Nanobody substitutions against a Fibrobacter outer membrane protein

The target is an outer membrane protein beta-barrel domain-containing protein from Fibrobacter.

Target sequence: MGNLKKIVLFVLGFAALAFAQSESKNVEDIAFSKAYLGIEGGEIYPFGDLEDATSNTLYGGLNFRYSYWKNVDGIVMFHYAYFKPRPDEVPYDGVHQASGKLGLDWRFPAIHPVVLGGGFACNWTRADLDDDMVKDHIYHKPGGTLGDNETEFGWFARLNLAIFNTENYRAGFNIMWEEIWTLPKRSNMLYAGLYIERKLW

Starting nanobody, numbered sequentially rather than by an antibody scheme: QVQLQESGGGLVQAGGSLRLSCAASAADYRIGFMGWYRQAPGKERAAAAAATSSGDTAAADSVKGRFTISRDNAKNTVYLQMNSLKPEDTAVYYCAAVLRRIPRDTYWGQGTQVTVSS

The two are predicted to dock like this:
Amino acid sequence: MGNLKKIVLFVLGFAALAFAQSESKNVEDIAFSKAYLGIEGGEIYPFGDLEDATSNTLYGGLNFRYSYWKNVDGIVMFHYAYFKPRPDEVPYDGVHQASGKLGLDWRFPAIHPVVLGGGFACNWTRADLDDDMVKDHIYHKPGGTLGDNETEFGWFARLNLAIFNTENYRAGFNIMWEEIWTLPKRSNMLYAGLYIERKLW
Amino acid sequence: QVQLQESGGGLVQAGGSLRLSCAASAADYRIGFMGWYRQAPGKERAAAAAATSSGDTAAADSVKGRFTISRDNAKNTVYLQMNSLKPEDTAVYYCAAVLRRIPRDTYWGQGTQVTVSS
């Protein structure tokens, strides 16, 4: 039932676009580029040998989707998460993670309720020293906490399943695998979340 | 695996000094924080001092002005200069190293005994 409905909507969408191009003068039928601004959130599951080092955490973020090409969307995402360590006695309270992701989503007729995507990620992380440390009389930066920053790059692959589509809104699930190119071992994370996007034009 | 080798502990009279060192021997990993914790008999392990990879340092209130941490990034080695030692500084001192994996991962040394006699 859901797959057939999505097949029909997909076919009708392409038929409408092709028809609009043949008539060209009808603004409603003209194929314009479309843009969406959205929010997303869910959980991050570090896996592999990171599983013992850090806990699962919540993430939130913004996304921007640009639908100019047939069957291909450009996507930009920004995510934030705060990880707490699993070991109790470590020199830091937790880890801030902020990331920017740039990629493409591809629609394929054979699997069309499912959208596949992938791209590149840049991650910035910061671990702040434990609050129990004294910092006021030894050289340190004014007004700040002592911390350790890291920037790493990676790639991601993702899958979207749209559940709810209206004229101005889209909502659904996404699942994303991110591999961060840390050394000597890669860092792997699975994201599972919800998104909602609003059409801008 | 990261292995941490601590050295420099021992017995010293009150008012004396010791210098601890800790070298990380798994060079394939990038090390972020390095630091020292201590555990006195019958007490929980507590932070003493830490250094970031950029060279910034911090020390716990209980050791301010007496302990100085320094770091040699080329050797992945951290040093703790302990001056004006008091009997209450008697503890096992543990080295910690935080890997710059994302998010982070922490390794501990076996510990070195510091005993301050009155």

All structures here are computed, so every effect on binding is a prediction and not a measurement.

1. The first mutant carries I102S and R104I in the nanobody's CDR3 loop. Ile102 lies against target Thr125, Glu150, Glu152 and Ile180, while Arg104 contacts target Tyr92, Val95 and Ala127 and hydrogen-bonds to Thr125 and the Asp148 backbone. Predicted binding is greatly reduced, and the starting nanobody remains the working design. The mutant cannot be placed reliably, perhaps because it gives up both hydrophobic bulk and arginine's hydrogen bonds.

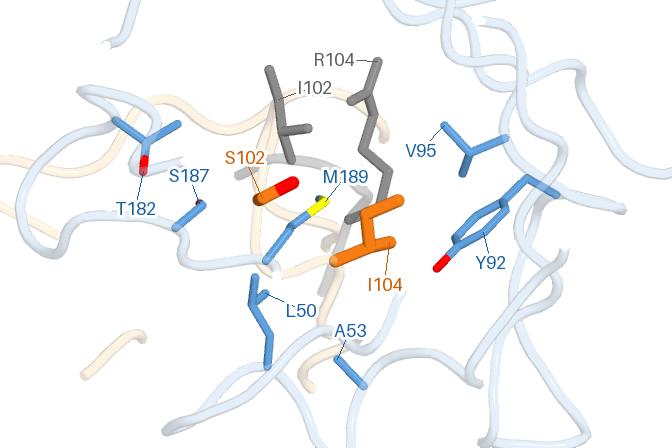
I102S and R104I laid onto the earlier pose near target Leu50, Tyr92 and Val95, with old side chains gray, new ones orange and target residues blue. In every panel, a dashed line is a polar contact in that particular model; some don't hold up in repeat predictions, and the text doesn't count them.

2. A58F and A59M alter CDR2, where Ala58 grazes target Leu129, Met133 and their neighbors, and Ala59 makes a backbone hydrogen bond with target Val134. The result is a large predicted loss. No dependable complex emerges, and the larger side chains may crowd this close backbone approach.

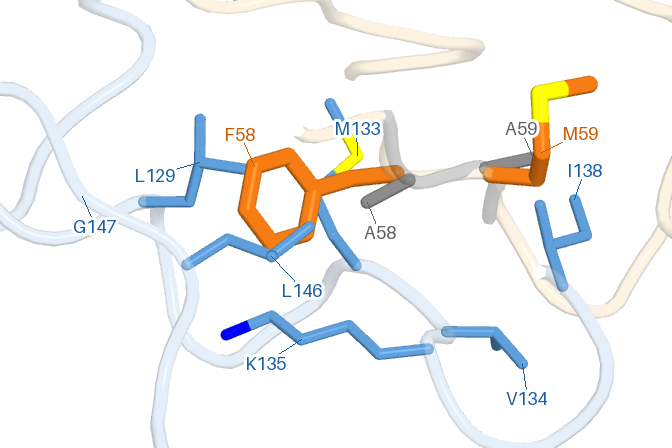
A58F and A59M laid onto the earlier pose near target Leu129, Met133 and Val134.

3. This mutant combines D28Y, S53V and P103G. Asp28 in CDR1 rests on target Pro184, Ser53 in CDR2 hydrogen-bonds to target Asp148, and Pro103 sits among target Leu50, Thr54, Phe83, Val95 and Met189. Predicted binding is improved, and all three substitutions enter the working design. In a shifted pose, Tyr28 stays on Pro184, Val53 has no lasting contact, and Gly103 forms a backbone hydrogen bond to target Tyr92. Binder Ile102 gains target Leu50, Phe83 and Gln97, although binder Arg30 loses its salt bridge to Glu152. Glycine may let isoleucine settle where proline sat, but no substitution is tested alone.

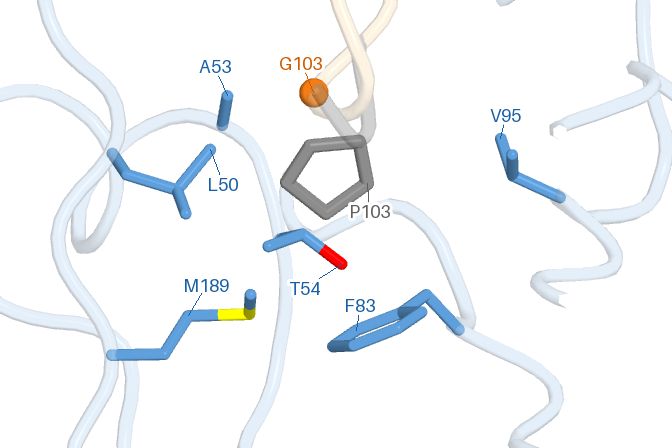
P103G with target Leu50, Phe83, Val95 and Met189.

4. Y29S, T57A and V98E come next. Tyr29 in CDR1 lies on target Pro184 and Lys185, Thr57 in CDR2 has no stable partner, and Val98 in CDR3 meets target Pro91. A large predicted loss follows, and the binding position is uncertain. Removing an aromatic ring and setting a charge against proline are both plausible costs.

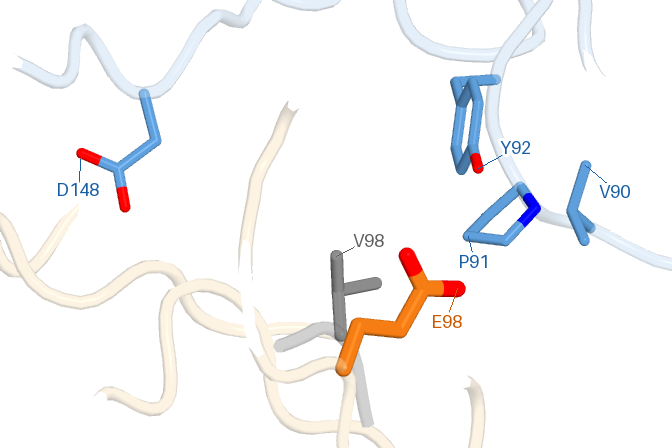
V98E with target Val90, Pro91 and Tyr92.

5. R30Y and D56N accompany the reversion G103P. Arg30 in CDR1 brushes target Leu183 and Pro184, Asp56 in CDR2 holds no consistent contact, and Gly103 hydrogen-bonds to target Tyr92. Predicted binding is sharply reduced, with no trustworthy arrangement of the chains. Proline is accommodated in the starting design, but its rigid ring may not suit the repositioned loop.

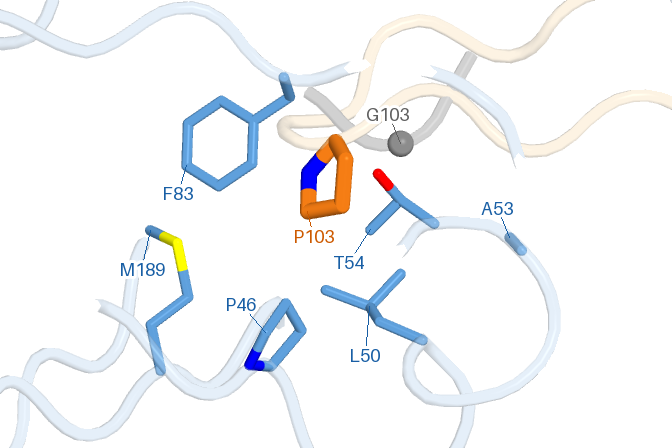
G103P with target Leu50, Ala53, Phe83 and Met189.

6. T57E changes a residue without a regular target partner, and T106A shortens a CDR3 side chain resting on target Val90 and Pro91. The predicted loss is large. The model does not settle on a complex, so lost contact at that target loop cannot be separated from the effect of the added charge.

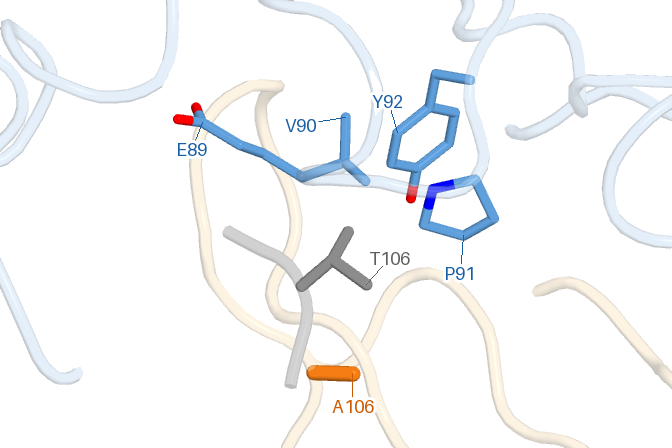
T106A with target Glu89, Val90, Pro91 and Tyr92.

7. L99W and R101Y both lie in CDR3. Leu99 only skims target Lys185. Arg101 forms a salt bridge with target Asp49, hydrogen-bonds to Ser187 and the Asp49 and Arg186 backbones, and contacts Leu50, Thr182 and the like-charged Lys185. Predicted binding is much reduced, and no credible pose results. Tyrosine cannot reproduce the salt bridge, and tryptophan's bulk may also interfere.

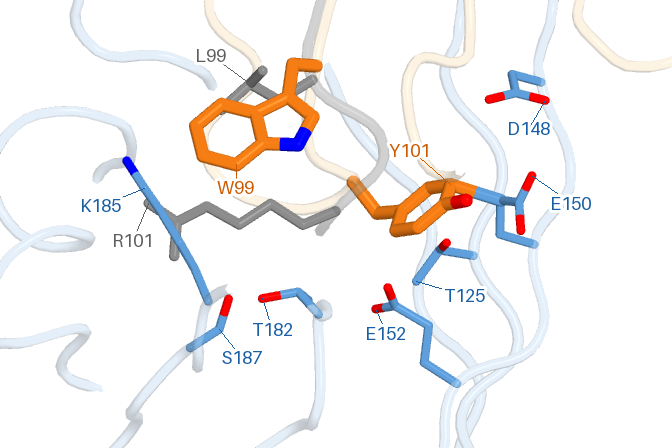
R101Y and L99W with target Glu150, Thr182, Lys185 and Ser187.

8. This mutant contains R30V, T57E and I102V. Arg30 and Thr57 make little or no contact, whereas Ile102 fills a largely hydrophobic pocket of target Leu50, Phe83, Gln97, Thr125, Ile180 and Met189, with a backbone hydrogen bond to Glu152. There is a large predicted loss. The pose shifts, Val30 stays peripheral, Glu57 finds no partner, and Val102 leaves the pocket to graze target Ala53 and Pro85. Valine may be too short to anchor the loop.

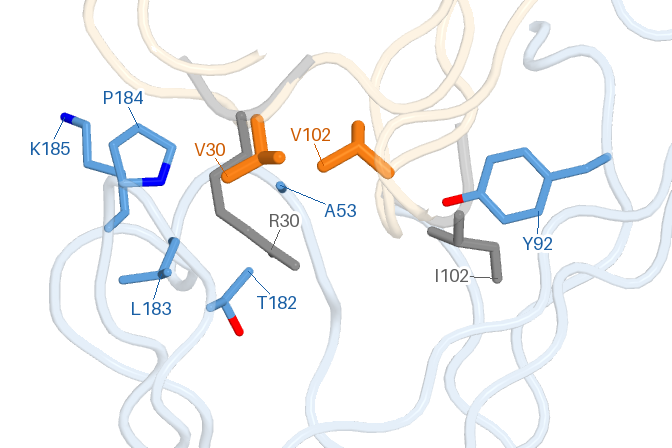
I102V and R30V near target Ala53, Tyr92 and Pro184, with the old binder laid onto the new pose.

9. Y28M replaces the ring on target Pro184, while D56E and T57N change CDR2 residues that lack stable contacts. Predicted binding is strongly reduced. Glu56 reaches target Leu146 and forms a salt bridge with Lys141, but Met28 and Asn57 hold nothing. Binder Arg101 loses its salt bridge to Asp49, and binder Ile102 its hydrogen bond to Glu152. The new peripheral charge pair apparently cannot offset these losses, whose cause is unclear.

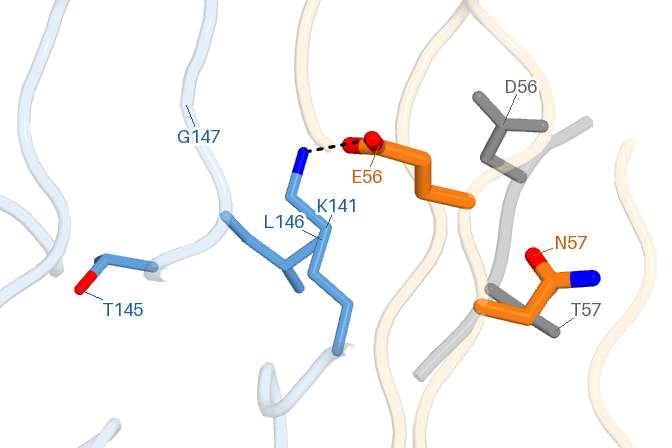
D56E and T57N with target Lys141, Thr145 and Leu146.

10. Y29K, R100Y and I102M replace, respectively, the ring on target Pro184 and Lys185, a CDR3 salt bridge to target Glu150, and the isoleucine in the pocket. The outcome is a large predicted loss without a well-defined complex. Lysine could repel Lys185, tyrosine lacks the charge to pair with Glu150, and flexible methionine may fit less snugly.

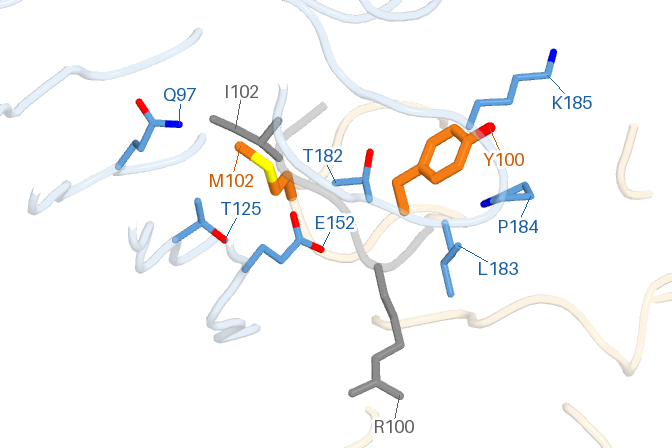
I102M and R100Y with target Gln97, Thr125, Glu152 and Pro184.

11. I102F, R104Y and D105E cluster in CDR3. Ile102 occupies the pocket, and Asp105 pairs with target Lys185. Arg104 lies along target Tyr92, Val95 and Ala127, hydrogen-bonds to Thr125 and forms a salt bridge with Asp148. Predicted binding is greatly reduced, and the nanobody's placement is unresolved. The aromatic rings may be too broad for these sites, and tyrosine removes the charge pairing.

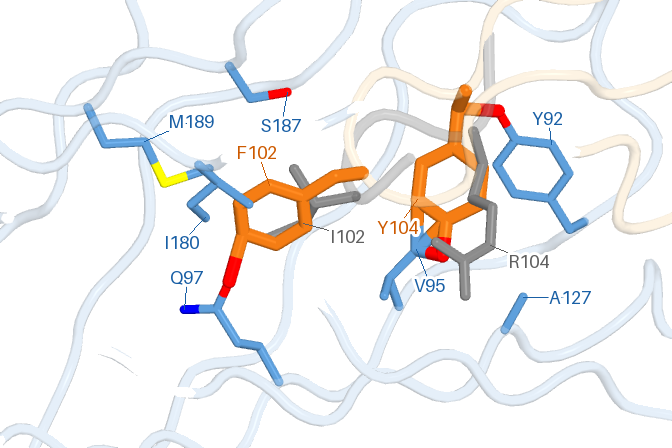
I102F and R104Y with target Tyr92, Val95, Gln97 and Ile180.

12. Y29F removes a hydroxyl beside target Pro184 and Lys185, while G103P and R104Y change residues whose backbones hydrogen-bond to target Tyr92. This mutant shows a large predicted loss. No reliable structure is available to explain it, though stiffening the loop while removing arginine could disturb its fit.

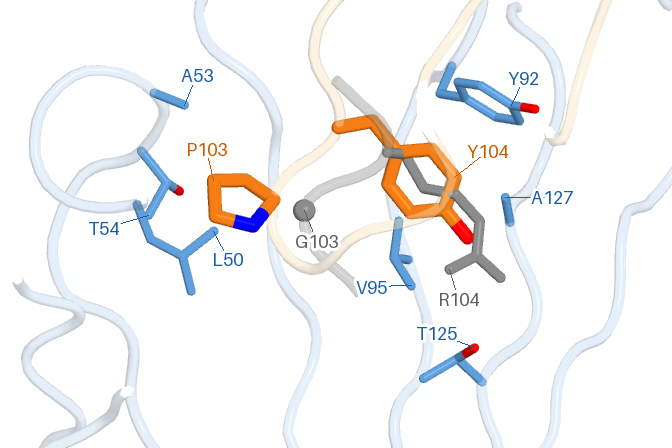
R104Y and G103P with target Leu50, Tyr92, Val95 and Thr125.

13. Y28H, on target Pro184, joins D56N, at a position without stable contact, and R104Y, at the arginine linked to target Thr125 and Asp148. Predicted binding is reduced by a wide margin. In the shifted pose, His28 merely brushes Pro184 and Leu183, and Asn56 meets target Lys141 and Leu146. Tyr104 retains target Tyr92, Val95 and Ala127 but none of arginine's polar bonds, and binder Arg101 loses its Asp49 salt bridge. Nonpolar contact alone appears insufficient at position 104.

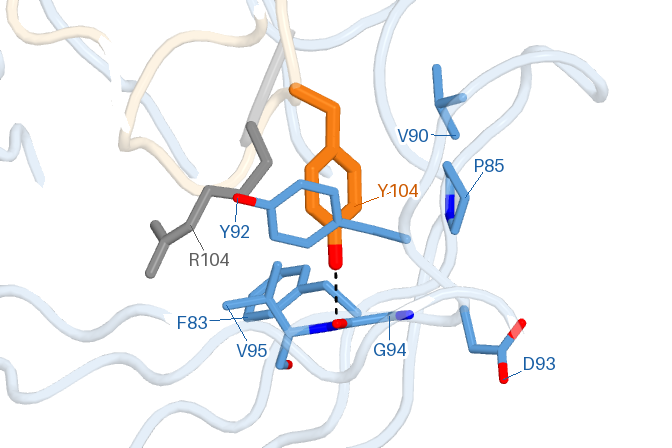
R104Y with target Phe83, Val90, Tyr92 and Val95.

14. D56N is now paired with R101I. Asp56 has no persistent partner, while Arg101 links target Asp49 and Ser187. The predicted loss is again large, with no convincing pose. Isoleucine can supply neither the charge nor the side-chain hydrogen bonds of arginine, which is a likely contributor.

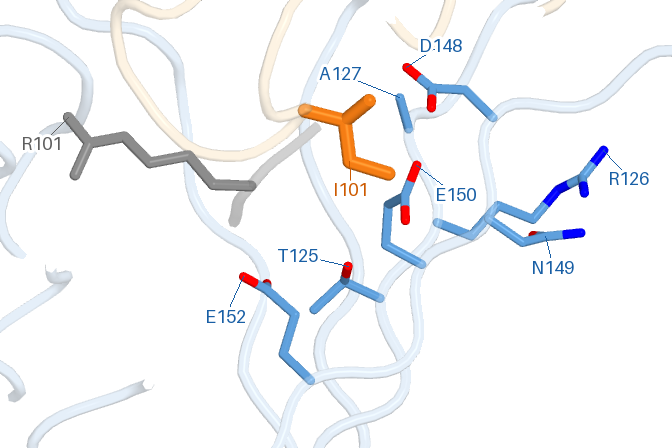
R101I laid onto the earlier pose near target Thr125, Asp148, Glu150 and Glu152.

15. Y28D, R104Y and T106R alter the residues touching target Pro184, target Thr125 and Asp148, and target Val90 and Pro91, respectively. Predicted binding is heavily reduced. The nanobody shifts, leaving Asp28 grazing target Leu183 and Tyr104 against target Pro85, Val90, Tyr92 and Val95. Arg106 adds a hydrogen bond to the target Glu89 backbone, but binder Arg45 and Arg101 lose their salt bridges to Glu89 and Asp49. Without arginine at 104, the loop probably sits differently.

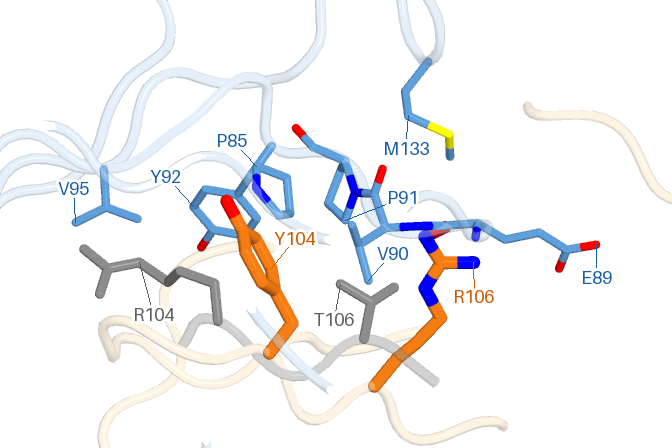
R104Y and T106R with target Glu89, Val90, Pro91 and Tyr92.

16. R30N changes a residue at the edge of target Leu183 and Pro184, and I102L swaps the pocket isoleucine for its isomer. A predicted loss results, though a more moderate one. Asn30 makes no lasting contact. Leu102 keeps target Leu50, Phe83, Met189 and the Glu152 hydrogen bond but loses Gln97, Thr125 and Ile180, and binder Arg101 loses its Asp49 salt bridge. The pocket may therefore select for shape as well as hydrophobicity.

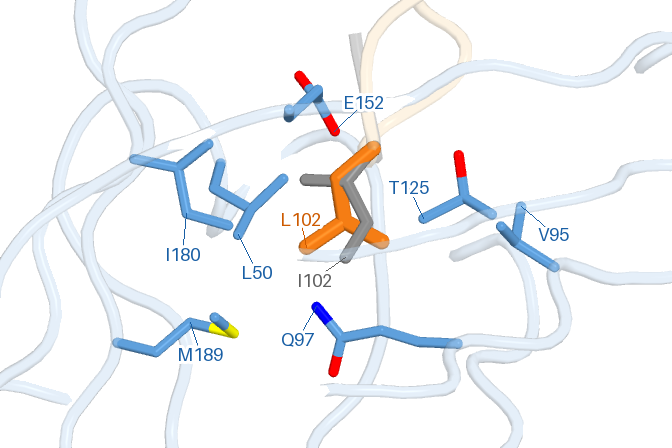
I102L with target Leu50, Gln97, Thr125, Ile180 and Met189.

17. Y28D and F33Y both lie in CDR1, where Tyr28 rests on target Pro184 and Phe33 on target Pro91. The mutant gives a predicted gain and becomes the working design. After a shift in pose, Asp28 still meets Pro184, while Tyr33 keeps Pro91, adds target Leu129 and makes a backbone hydrogen bond to target Asp148. Binder Arg104 lies less closely against Asp148. Tyrosine may suit this mixed polar and nonpolar surface, although the two substitutions are not separated.

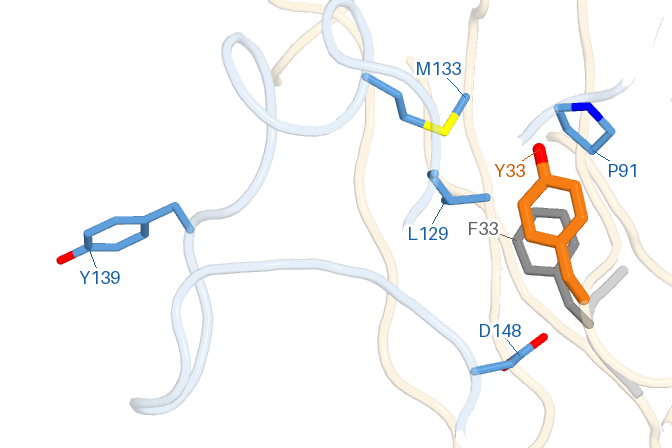
F33Y with target Pro91, Leu129, Met133 and Asp148.

18. T52L changes a CDR2 residue against target Leu146, and R101L replaces the arginine bonded to target Asp49 and Ser187. Predicted binding is greatly reduced, so neither substitution is kept. The pose shifts, and Leu52 spreads onto target Leu129, Gly147 and Asp148. Leu101 moves to target Thr125 through Ala127 and Asp148 through Glu150, while binder Asp28 and Arg100 lose their close fit against Pro184 and Glu150. The new contacts seem not to replace arginine's polar anchoring.

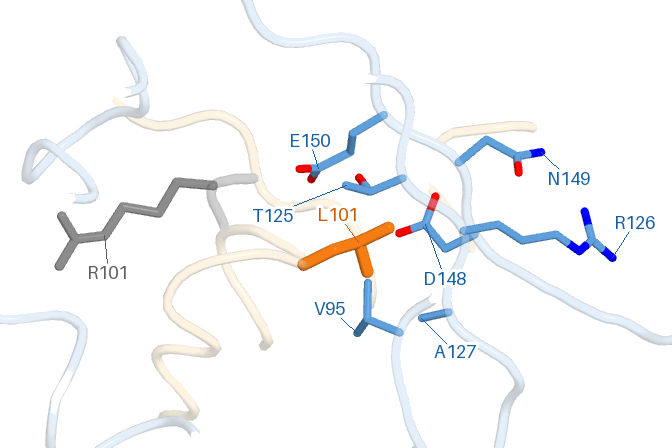
R101L near target Thr125, Ala127, Asp148 and Glu150, with the old binder laid onto the new pose.

The best design overall is mutant 17, which differs from the start by F33Y, S53V and P103G, with Asp28 restored. Its predicted binding is greatly improved over the start, and its interface is modeled with confidence.

Final sequence: QVQLQESGGGLVQAGGSLRLSCAASAADYRIGYMGWYRQAPGKERAAAAAATVSGDTAAADSVKGRFTISRDNAKNTVYLQMNSLKPEDTAVYYCAAVLRRIGRDTYWGQGTQVTVSS

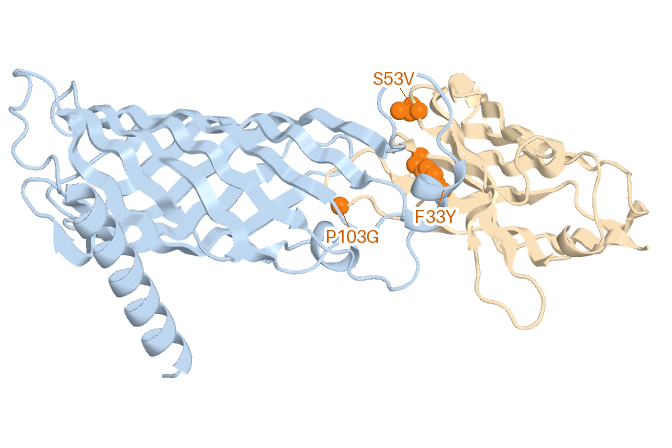
The final complex, with the target pale blue, the nanobody pale orange and side chains that differ from the start as orange spheres.

The predictions favor a CDR3 that sets a hydrophobic anchor among positive charges. Binder Ile102 fills the pocket around target Leu50, Phe83, Ile180 and Met189, beside a compact, flexible Gly103. Binder Arg100 pairs with target Glu150, Arg101 pairs with Asp49, and Arg104 combines contact along Tyr92 and Val95 with hydrogen bonds to Thr125 and the Asp148 backbone.

Around this core, the models favor aromatic or modest-sized uncharged side chains against the target's loop prolines: binder Tyr33, Tyr37, Val98 and Thr106 at Pro91, and Tyr29 at Pro184, where position 28 accepts aspartate or tyrosine. Framework Arg45 and Trp108 hold target Glu89.

The changes to avoid are replacing the CDR3 arginines with uncharged residues, reshaping Ile102, adding bulk at binder positions 58 and 59 together, and gaining peripheral contacts at the expense of CDR3. Every mutant carries more than one substitution, so these position-by-position preferences remain inferences.